# Designing a Minibinder Against a Neisseria DUF3577 Domain

## The target and its site

The target is a DUF3577 domain-containing protein from Neisseria; the label DUF marks a domain of unknown function. The sequence used here may be one domain of the full protein.

Target sequence: MSANQTQQVPAYFNLTADGVGYLNRVRIVQSKGKRGSEYFACTIQALHGDADEKSRFDIRIVGGEAKEIFARMLDEFPALLDKDYKRRPTVFVGFRVSDLKPVCFETSAKNDKGEEIKVTTPSIDARLLKFKFVKVNRELWYKSQDGQPDAESSSEVPADAVAA

The site has three parts. A helical stretch from Gly64 to Leu81 offers acidic residues (Glu65, Glu68, Asp75) interspersed with nonpolar ones (Ala71, Leu74, Pro78). Beside it, strands contribute Ile28, Gln30, Glu38 and Phe40. Finally, a loop segment from Glu152 to Ala164 supplies small residues and exposed backbone.

The binder is a minibinder of 91 residues, built largely from strands.

Starting binder sequence: GEINIEVPKKLKNPIVVLIRVKDKDGNVIARLTLVIRQNKDGSLSVKIYPIVKNGKATVDIKKDGDGYDITATVEVNGETTTITIRVRRKQ

This is the structural model for those sequences.
Amino acid sequence: MSANQTQQVPAYFNLTADGVGYLNRVRIVQSKGKRGSEYFACTIQALHGDADEKSRFDIRIVGGEAKEIFARMLDEFPALLDKDYKRRPTVFVGFRVSDLKPVCFETSAKNDKGEEIKVTTPSIDARLLKFKFVKVNRELWYKSQDGQPDAESSSEVPADAVAA
Amino acid sequence: GEINIEVPKKLKNPIVVLIRVKDKDGNVIARLTLVIRQNKDGSLSVKIYPIVKNGKATVDIKKDGDGYDITATVEVNGETTTITIRVRRKQ
């Protein structure tokens, strides 16, 4: 009887974080190329330290349950996609993220004279595994079930439908 | 249009598909998020969440054997678009 050798799976190291913060800048992003799959993205201003201290996280939603919760939120609160900040509900979340990567990018700002200047803005790119809770306009809208897995979804498949 | 989604015999994690509904000019007029899960008894369940700007969508979900036939009707600018999504388990 020939025994198959058990191969050891290479080590894989996840860097994860848990936190709470304000969620905004909701987007649906197409992966590279015109025919790439779409994914949900957002920004979370994660609280740390004193009440006014926040760190910016630029998020791709990757957890399967998290994707469903995000889709449900956009269905119920479509104003989240509105460019007018005043029309958006306030969203506060508890979250778990993975694959933290510090990044920098340029933004435009105005100095004290009203002149436009370029500023380097730090952020943390991350993949969201799980929403622990979601509050919309200060009211609990979703709370995760204890012991729920933090797994990524099993597949992302691009799909298009064309009107007849 | 018609979209066919094949599901593995064993599905541990949900399948989430973002479906773009396009008009004849290729403009995206709606998006549908399809979520497919396997229940403890091995059967599939599906949910769908529309996103429609300046319009509405209605979704009819019909079970067909161990799969589903989904009909989504999107109305934008007075025009109606119907798409069919078939969810079937791989053999």

In the starting model, binder strand 2 runs beside the target's 159 to 163 segment, sharing backbone hydrogen bonds through Arg20 and Lys22. Binder strands 3 and 4 face the helix, where Arg37 and Lys47 form salt bridges with its glutamates. Every structure here is computed, and so is every verdict on binding: no laboratory affinity measurement supports them.

Each step below makes one or two replacements in the reference, meaning the best design so far, and compares the result with it.

## Strand 4 over the helix, and the start of the chain

The first step makes two neighboring replacements in binder strand 4, Tyr49 to Trp and Pro50 to Leu. By the model's reckoning, the double variant is a far weaker binder than the reference, which therefore stays as it is. In the reference, Tyr49 hydrogen-bonds to target Glu68 and lies against Glu68, Ala71 and Arg72, while Pro50 rests on Asp75. The variant has no reliably predicted placement, so its new contacts cannot be read. One inference is that the bulkier tryptophan does not fit where tyrosine did, but the two replacements arrive together and neither can be blamed alone.

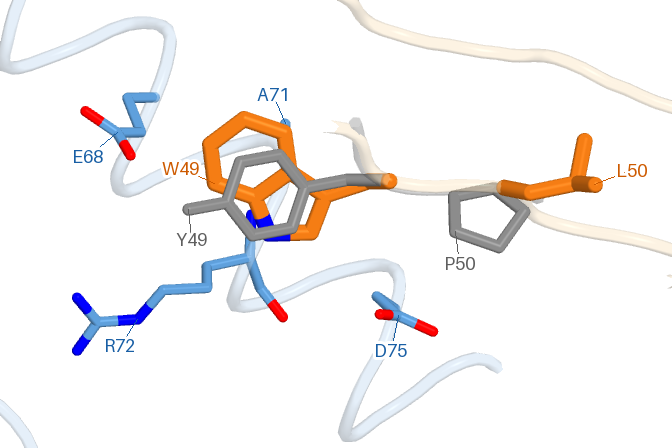
Tyr49 to Trp and Pro50 to Leu, with the variant laid onto the earlier design's pose: old side chains gray, new ones orange, and target residues Glu68, Ala71, Arg72 and Asp75 blue. Throughout, dashed lines are the polar contacts of just the one model drawn; the text counts only contacts that most of the models share.

The next step moves to the binder's first residue, in a loop beside the target's 161 to 163 segment: Gly1 to Ala. As long as this replacement is included, the binder is predicted to outbind the reference, and it becomes the new reference. Gly1 shares a backbone-to-backbone hydrogen bond with target Val162. In the new model that bond is no longer seen, and Ala1 instead packs against Ala161. A backbone hydrogen bond from binder Pro14 to Ser154 also disappears. The gain plausibly reflects the added methyl group, which gives a nonpolar neighbor something to touch where glycine has no side chain.

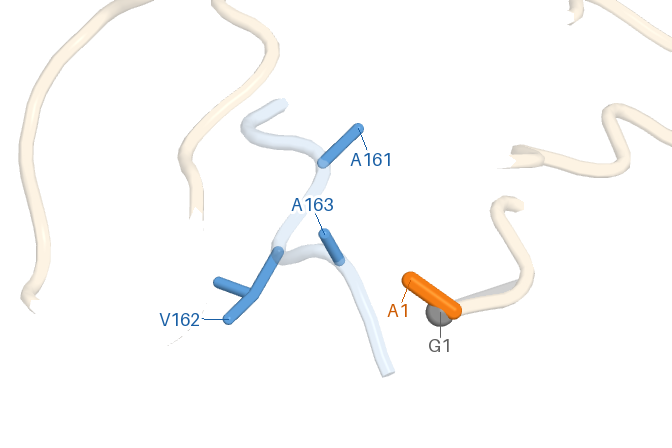
Gly1 to Ala, shown with target residues Ala161, Val162 and Ala163.

## Strand 1, the loop after strand 4, and Pro50

Two distant replacements come next: Ile5 to Val in strand 1, and Lys53 to Leu in the loop after strand 4. The variant has been scored against the reference, and its predicted binding is judged better, so both replacements are carried forward. The contacts do not explain why. Neither position holds a steady contact with the target before or after, and the one recorded change is a loss, as binder Ile3 no longer packs on Ala159. Nor can the gain be assigned to one replacement rather than the other.

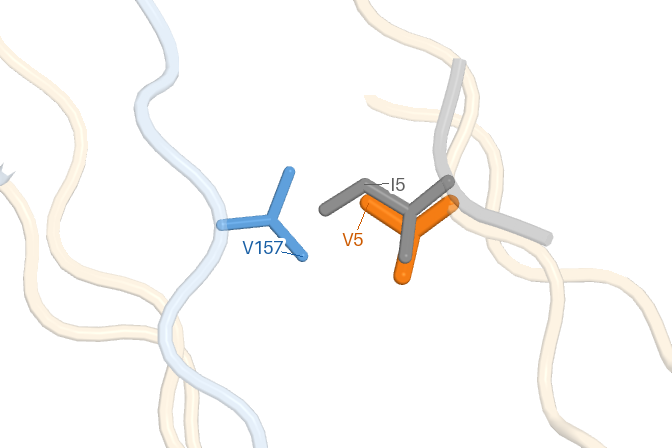
Ile5 to Val in binder strand 1, shown with target residue Val157.

Strand 4 is now tested at a single position, with Pro50 to Ala. The binder is changed by this one replacement, and what follows for predicted binding is severe impairment; the reference is kept. Pro50 only grazes target Asp75 in this reference. Ala50 makes a backbone hydrogen bond to Asp75, Tyr49 gains contact with the same residue, and Lys22 gains contact with Val162. On paper the variant has more contacts, not fewer, so the listed contacts do not account for the drop.

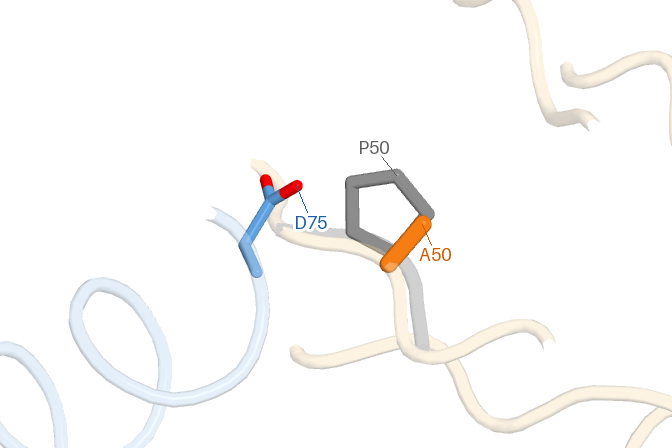
Pro50 to Ala, shown with target residue Asp75.

## The loop before strand 2, and strand 2 itself

Pro14 lies in the loop leading into strand 2, close to the start of the target helix. The replacement is Pro14 to Leu. When introduced into this binder, it is predicted to impair binding badly, and the reference is unchanged. Pro14 packs on target Gly64. For the leucine variant the model offers no placement it can stand behind, so there is no new contact to compare. A cautious inference is that the larger, more flexible side chain is poorly accommodated beside Gly64.

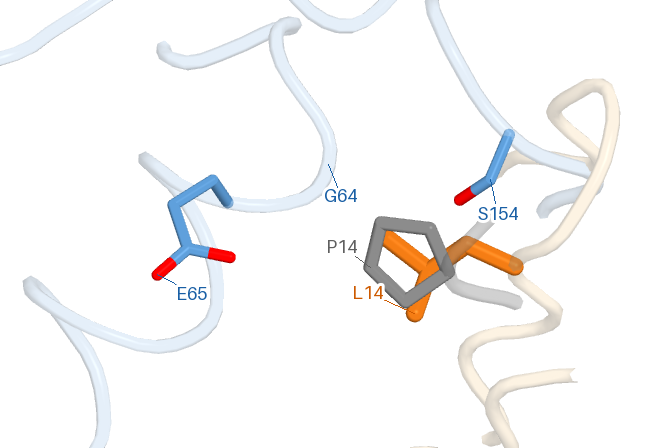
Pro14 to Leu, with the variant laid onto the earlier design's pose, shown with target residues Gly64, Glu65 and Ser154.

One residue along, at the start of strand 2, the replacement is Ile15 to Val. By the model's reckoning, this variant is about as good a binder as the reference, which is retained. Neither side chain keeps a steady contact with the target, although Ile3 regains its packing on Ala159. Valine is simply a slightly smaller nonpolar residue, and a near-neutral result is unsurprising where the side chain does little at the interface.

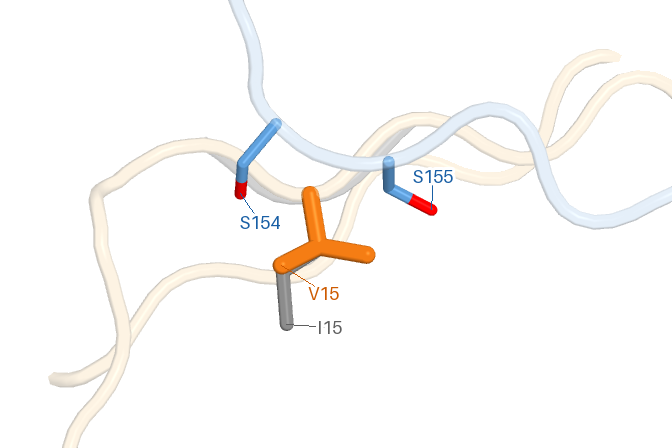
Ile15 to Val, shown with target residues Ser154 and Ser155.

## Strand 3 across the helix

Arg37, in strand 3, reaches the acidic side of the target helix. The replacement is Arg37 to Ile. As long as it is included, the binder is expected to underperform the reference by a wide margin, so it is not kept. Arg37 forms salt bridges with both Glu65 and Glu68. Isoleucine has no charge and cannot form either, and the variant loses any dependable predicted pose. The likely reason is that two acidic residues are left without their positive partner.

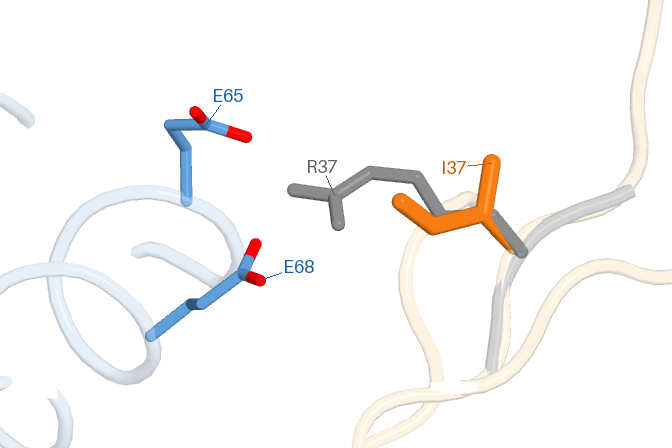
Arg37 to Ile, with the variant laid onto the earlier design's pose, shown with target residues Glu65 and Glu68.

Thr33 sits in the same strand, against the nonpolar part of the helix. The replacement is Thr33 to Ala. The variant has been scored against the reference, and its computed binding is judged better; it becomes the new reference. Thr33 packs on target Ala71, whereas Ala33 scarcely reaches it. Contacts appear elsewhere instead: Ile3 on Ala159, Ile51 on Phe40, and Leu53 on Pro78. It may be that a smaller side chain without a hydroxyl group suits this nonpolar spot, letting the surrounding residues settle closer.

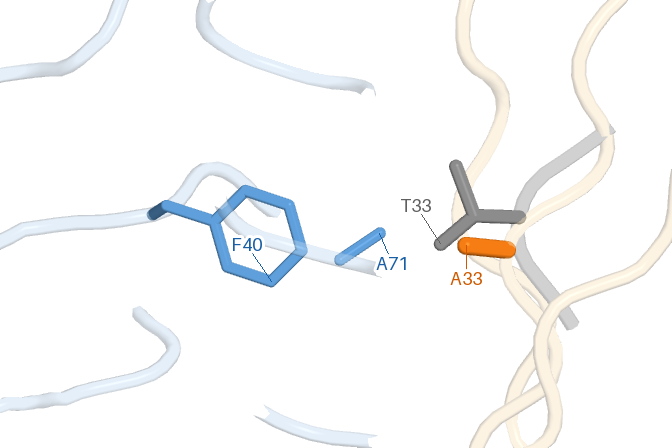
Thr33 to Ala, shown with target residues Phe40 and Ala71.

## Strand 1 and strand 4 revisited

Position 5 is trimmed further, with Val5 to Ala. The binder is changed by this replacement, and what follows for predicted binding is no appreciable net effect, so the reference remains. Val5 makes only slight contact with target Val157, while Ala5 packs on it. The exchange is between two small nonpolar side chains at the margin of the site, which fits a result close to neutral.

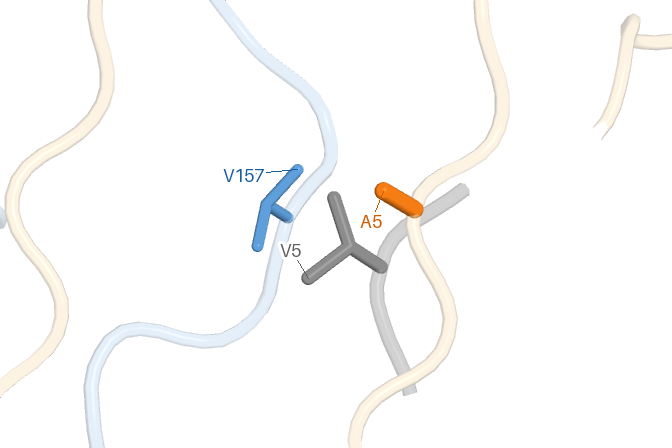
Val5 to Ala, shown with target residue Val157.

Two strand 4 residues then change together, Lys47 to Ala and Ile51 to Leu. When introduced into this binder, the pair is predicted to impair binding severely, and neither replacement is kept. Lys47 forms a salt bridge with target Glu68, and Ile51 packs on Phe40 and Leu74. In the variant the whole pose shifts. Leu51 touches more residues, namely Ile28, Phe40, Ala71, Leu74 and Asp75, but Ala47 now lies against Ala161, and Tyr49 loses both its hydrogen bond and its packing on Glu68. Leu53 also leaves Pro78. Loss of the positive charge facing Glu68 is a reasonable suspect, though the pairing prevents a firm assignment.

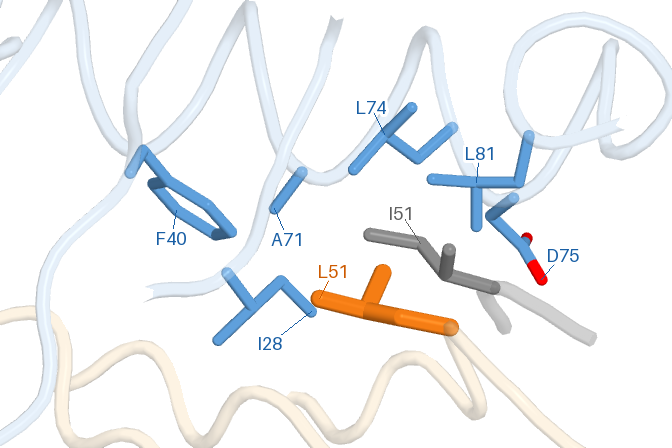
Ile51 to Leu, shown with target residues Ile28, Phe40, Ala71, Leu74, Asp75 and Leu81.

Tyr49 is next replaced on its own, by the smallest residue: Tyr49 to Gly. By the model's reckoning, the variant is a far weaker binder than the reference, which stands. Tyr49 supplies a hydrogen bond to Glu68 and broad contact with Glu68, Ala71 and Arg72. Glycine has no side chain to replace any of this, and the predicted placement becomes unreliable. The inference is that the ring and hydroxyl of tyrosine matter here, since nothing else changes.

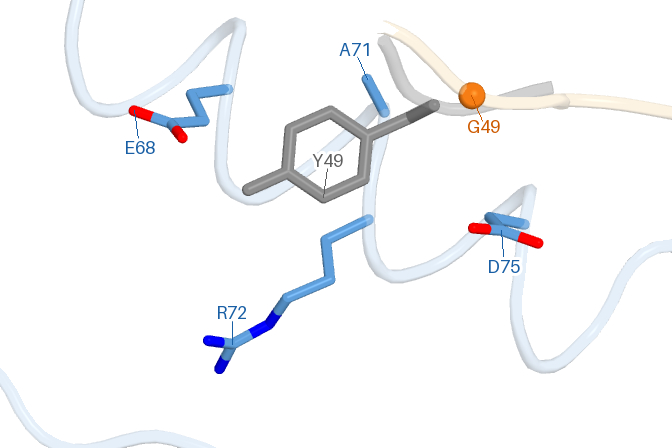
Tyr49 to Gly, with the variant laid onto the earlier design's pose, shown with target residues Glu68, Ala71, Arg72 and Asp75.

## Loop residues and the edges of the site

Pro8 belongs to the loop after strand 1 and has no steady contact with the target. The replacement is Pro8 to Ser. As long as it is included, the binder is predicted to fall far short of the reference, and it is set aside. Ser8 does not touch the target either, so the effect must be indirect. Elsewhere, Lys47 loses its salt bridge with Glu68 and Leu53 loses Pro78 and Asp82, while Asn13 gains Ala151 and Ile51 gains Ala71. The missing salt bridge may contribute to the drop, but the contacts do not show how position 8 causes it.

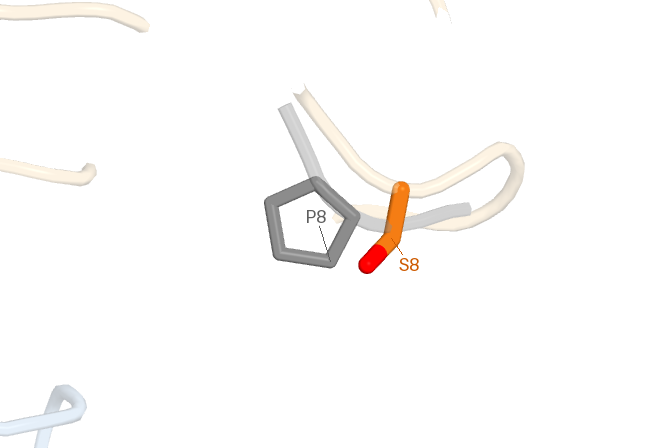
Pro8 to Ser, with the old binder laid onto the new pose and no target residue close enough to be drawn.

The following step pairs Ile15 to Ser in strand 2 with Pro50 to Lys in strand 4. The variant has been scored against the reference, and its predicted binding is judged roughly equivalent, so the reference is kept. Ile15 packs on target Ser155, a contact that Ser15 does not make. Pro50 packs on Asp75; Lys50 does too, and adds a backbone hydrogen bond to it. Ile51 gains Ile28, while Ile3 loses Ala159. Lysine's positive charge is compatible with Asp75, which may help it serve here, but the joint result could also hide two opposing effects.

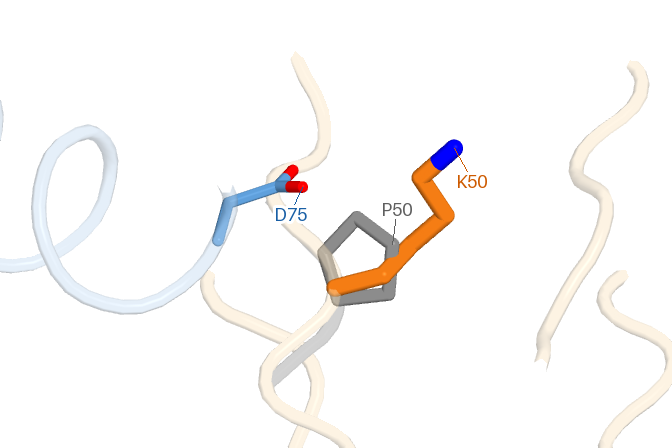
Pro50 to Lys, shown with target residue Asp75.

The loop after strand 4 returns with Leu53 to Asn. The binder is changed by this replacement, and what follows for modelled binding is little or no net effect; the reference holds. Leu53 packs on target Pro78 and Asp82, whereas Asn53 barely makes contact with them, and Ile3 again loses Ala159. A polar side chain gives up nonpolar contact with Pro78, yet the predicted cost is negligible, suggesting that this edge contributes little.

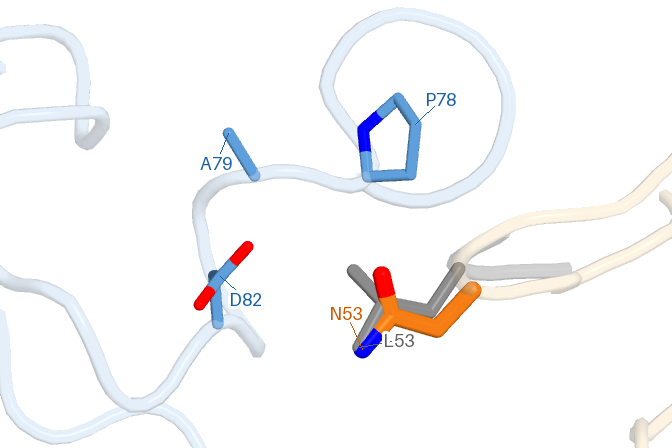
Leu53 to Asn, shown with target residues Pro78, Ala79 and Asp82.

## Strand 4 and strand 1, charge and packing

Lys47 is now replaced alone, with its charge reversed: Lys47 to Glu. When introduced into this binder, the replacement is predicted to impair binding severely, and the reference is unchanged. Lys47 forms a salt bridge with target Glu68. Glutamate at this position would place negative charge near negative charge, and no dependable pose is predicted. Repulsion in place of attraction is the likely explanation.

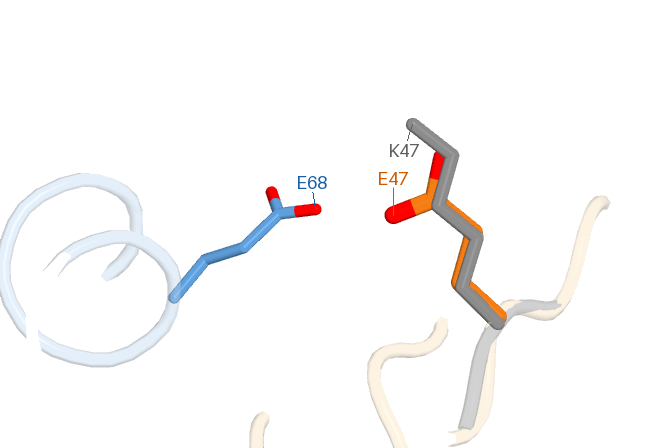
Lys47 to Glu, with the variant laid onto the earlier design's pose, shown with target residue Glu68.

The last step combines Ile3 to Asn in strand 1 with Tyr49 to Val in strand 4. By the model's reckoning, the double variant is a far weaker binder than the reference, so neither replacement is adopted. Ile3 packs on target Ala159, Asp160 and Ala161, and Asn3 holds no steady contact. Val49 still packs on Ala71 and reaches Asp75, but it loses the hydrogen bond to Glu68 and the contact with Arg72. Val16 gains Glu68, while Leu53 loses Pro78 and Asp82. Valine has neither an aromatic ring nor a hydroxyl, which plausibly hurts, but the share owed to each replacement is unresolved.

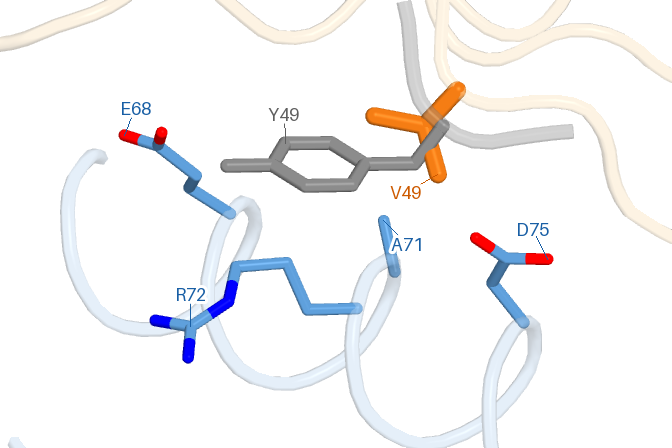
Tyr49 to Val, shown with target residues Glu68, Ala71, Arg72 and Asp75.

## The complete complex

The best design is therefore the reference reached with Thr33 to Ala. It carries four replacements relative to the start: Gly1 to Ala, Ile5 to Val, Thr33 to Ala and Lys53 to Leu. It is predicted to bind far better than the starting design, and its modelled interface is confident.

Final binder sequence: AEINVEVPKKLKNPIVVLIRVKDKDGNVIARLALVIRQNKDGSLSVKIYPIVLNGKATVDIKKDGDGYDITATVEVNGETTTITIRVRRKQ

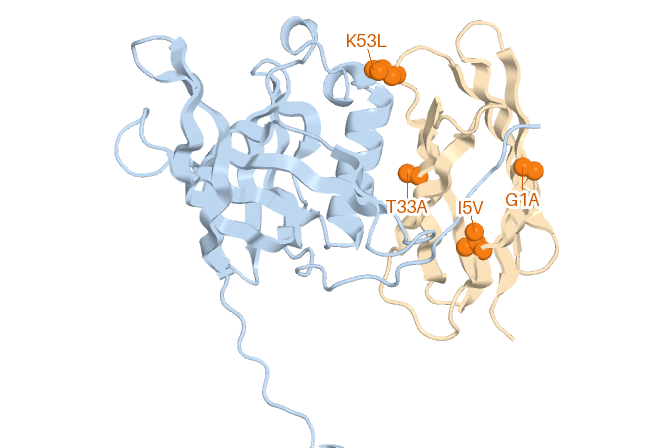
The whole final complex, with the target pale blue, the binder pale orange, and the side chains that differ from the start shown as orange spheres.

## What this target wants from a binder

The predictions favor positive charge facing the helix's glutamates. Arg37 meets Glu65 and Glu68, and Lys47 meets Glu68; removing the first charge or reversing the second is predicted to be very costly. Between these acids and the nonpolar helix surface, position 49 favors tyrosine, which combines a hydrogen bond to Glu68 with broad packing. Glycine alone fails there in the predictions, and tryptophan and valine fail in company with other changes.

Small residues are favored where the binder meets alanines: Ala1 near Ala161, and Ala33 near Ala71. At position 14, proline beside Gly64 is preferred to leucine. Position 50, near Asp75, is less simple: alanine is predicted to be poor, while lysine is tolerated alongside a change at 15. Pro8 is best left alone even though it never touches the target. Nonpolar Ile3, against Ala159 to Ala161, is probably worth keeping, although its only test was shared with Tyr49.

Other positions allow more freedom. Position 15 accepts valine, and serine in combination; position 5 accepts valine or alanine; position 53 accepts leucine or asparagine. Above all, the predictions advise against removing positive charge near Glu65 and Glu68, placing negative charge there, or giving up Tyr49. They also caution against counting contacts alone, since some variants that gain them are still predicted to bind far worse.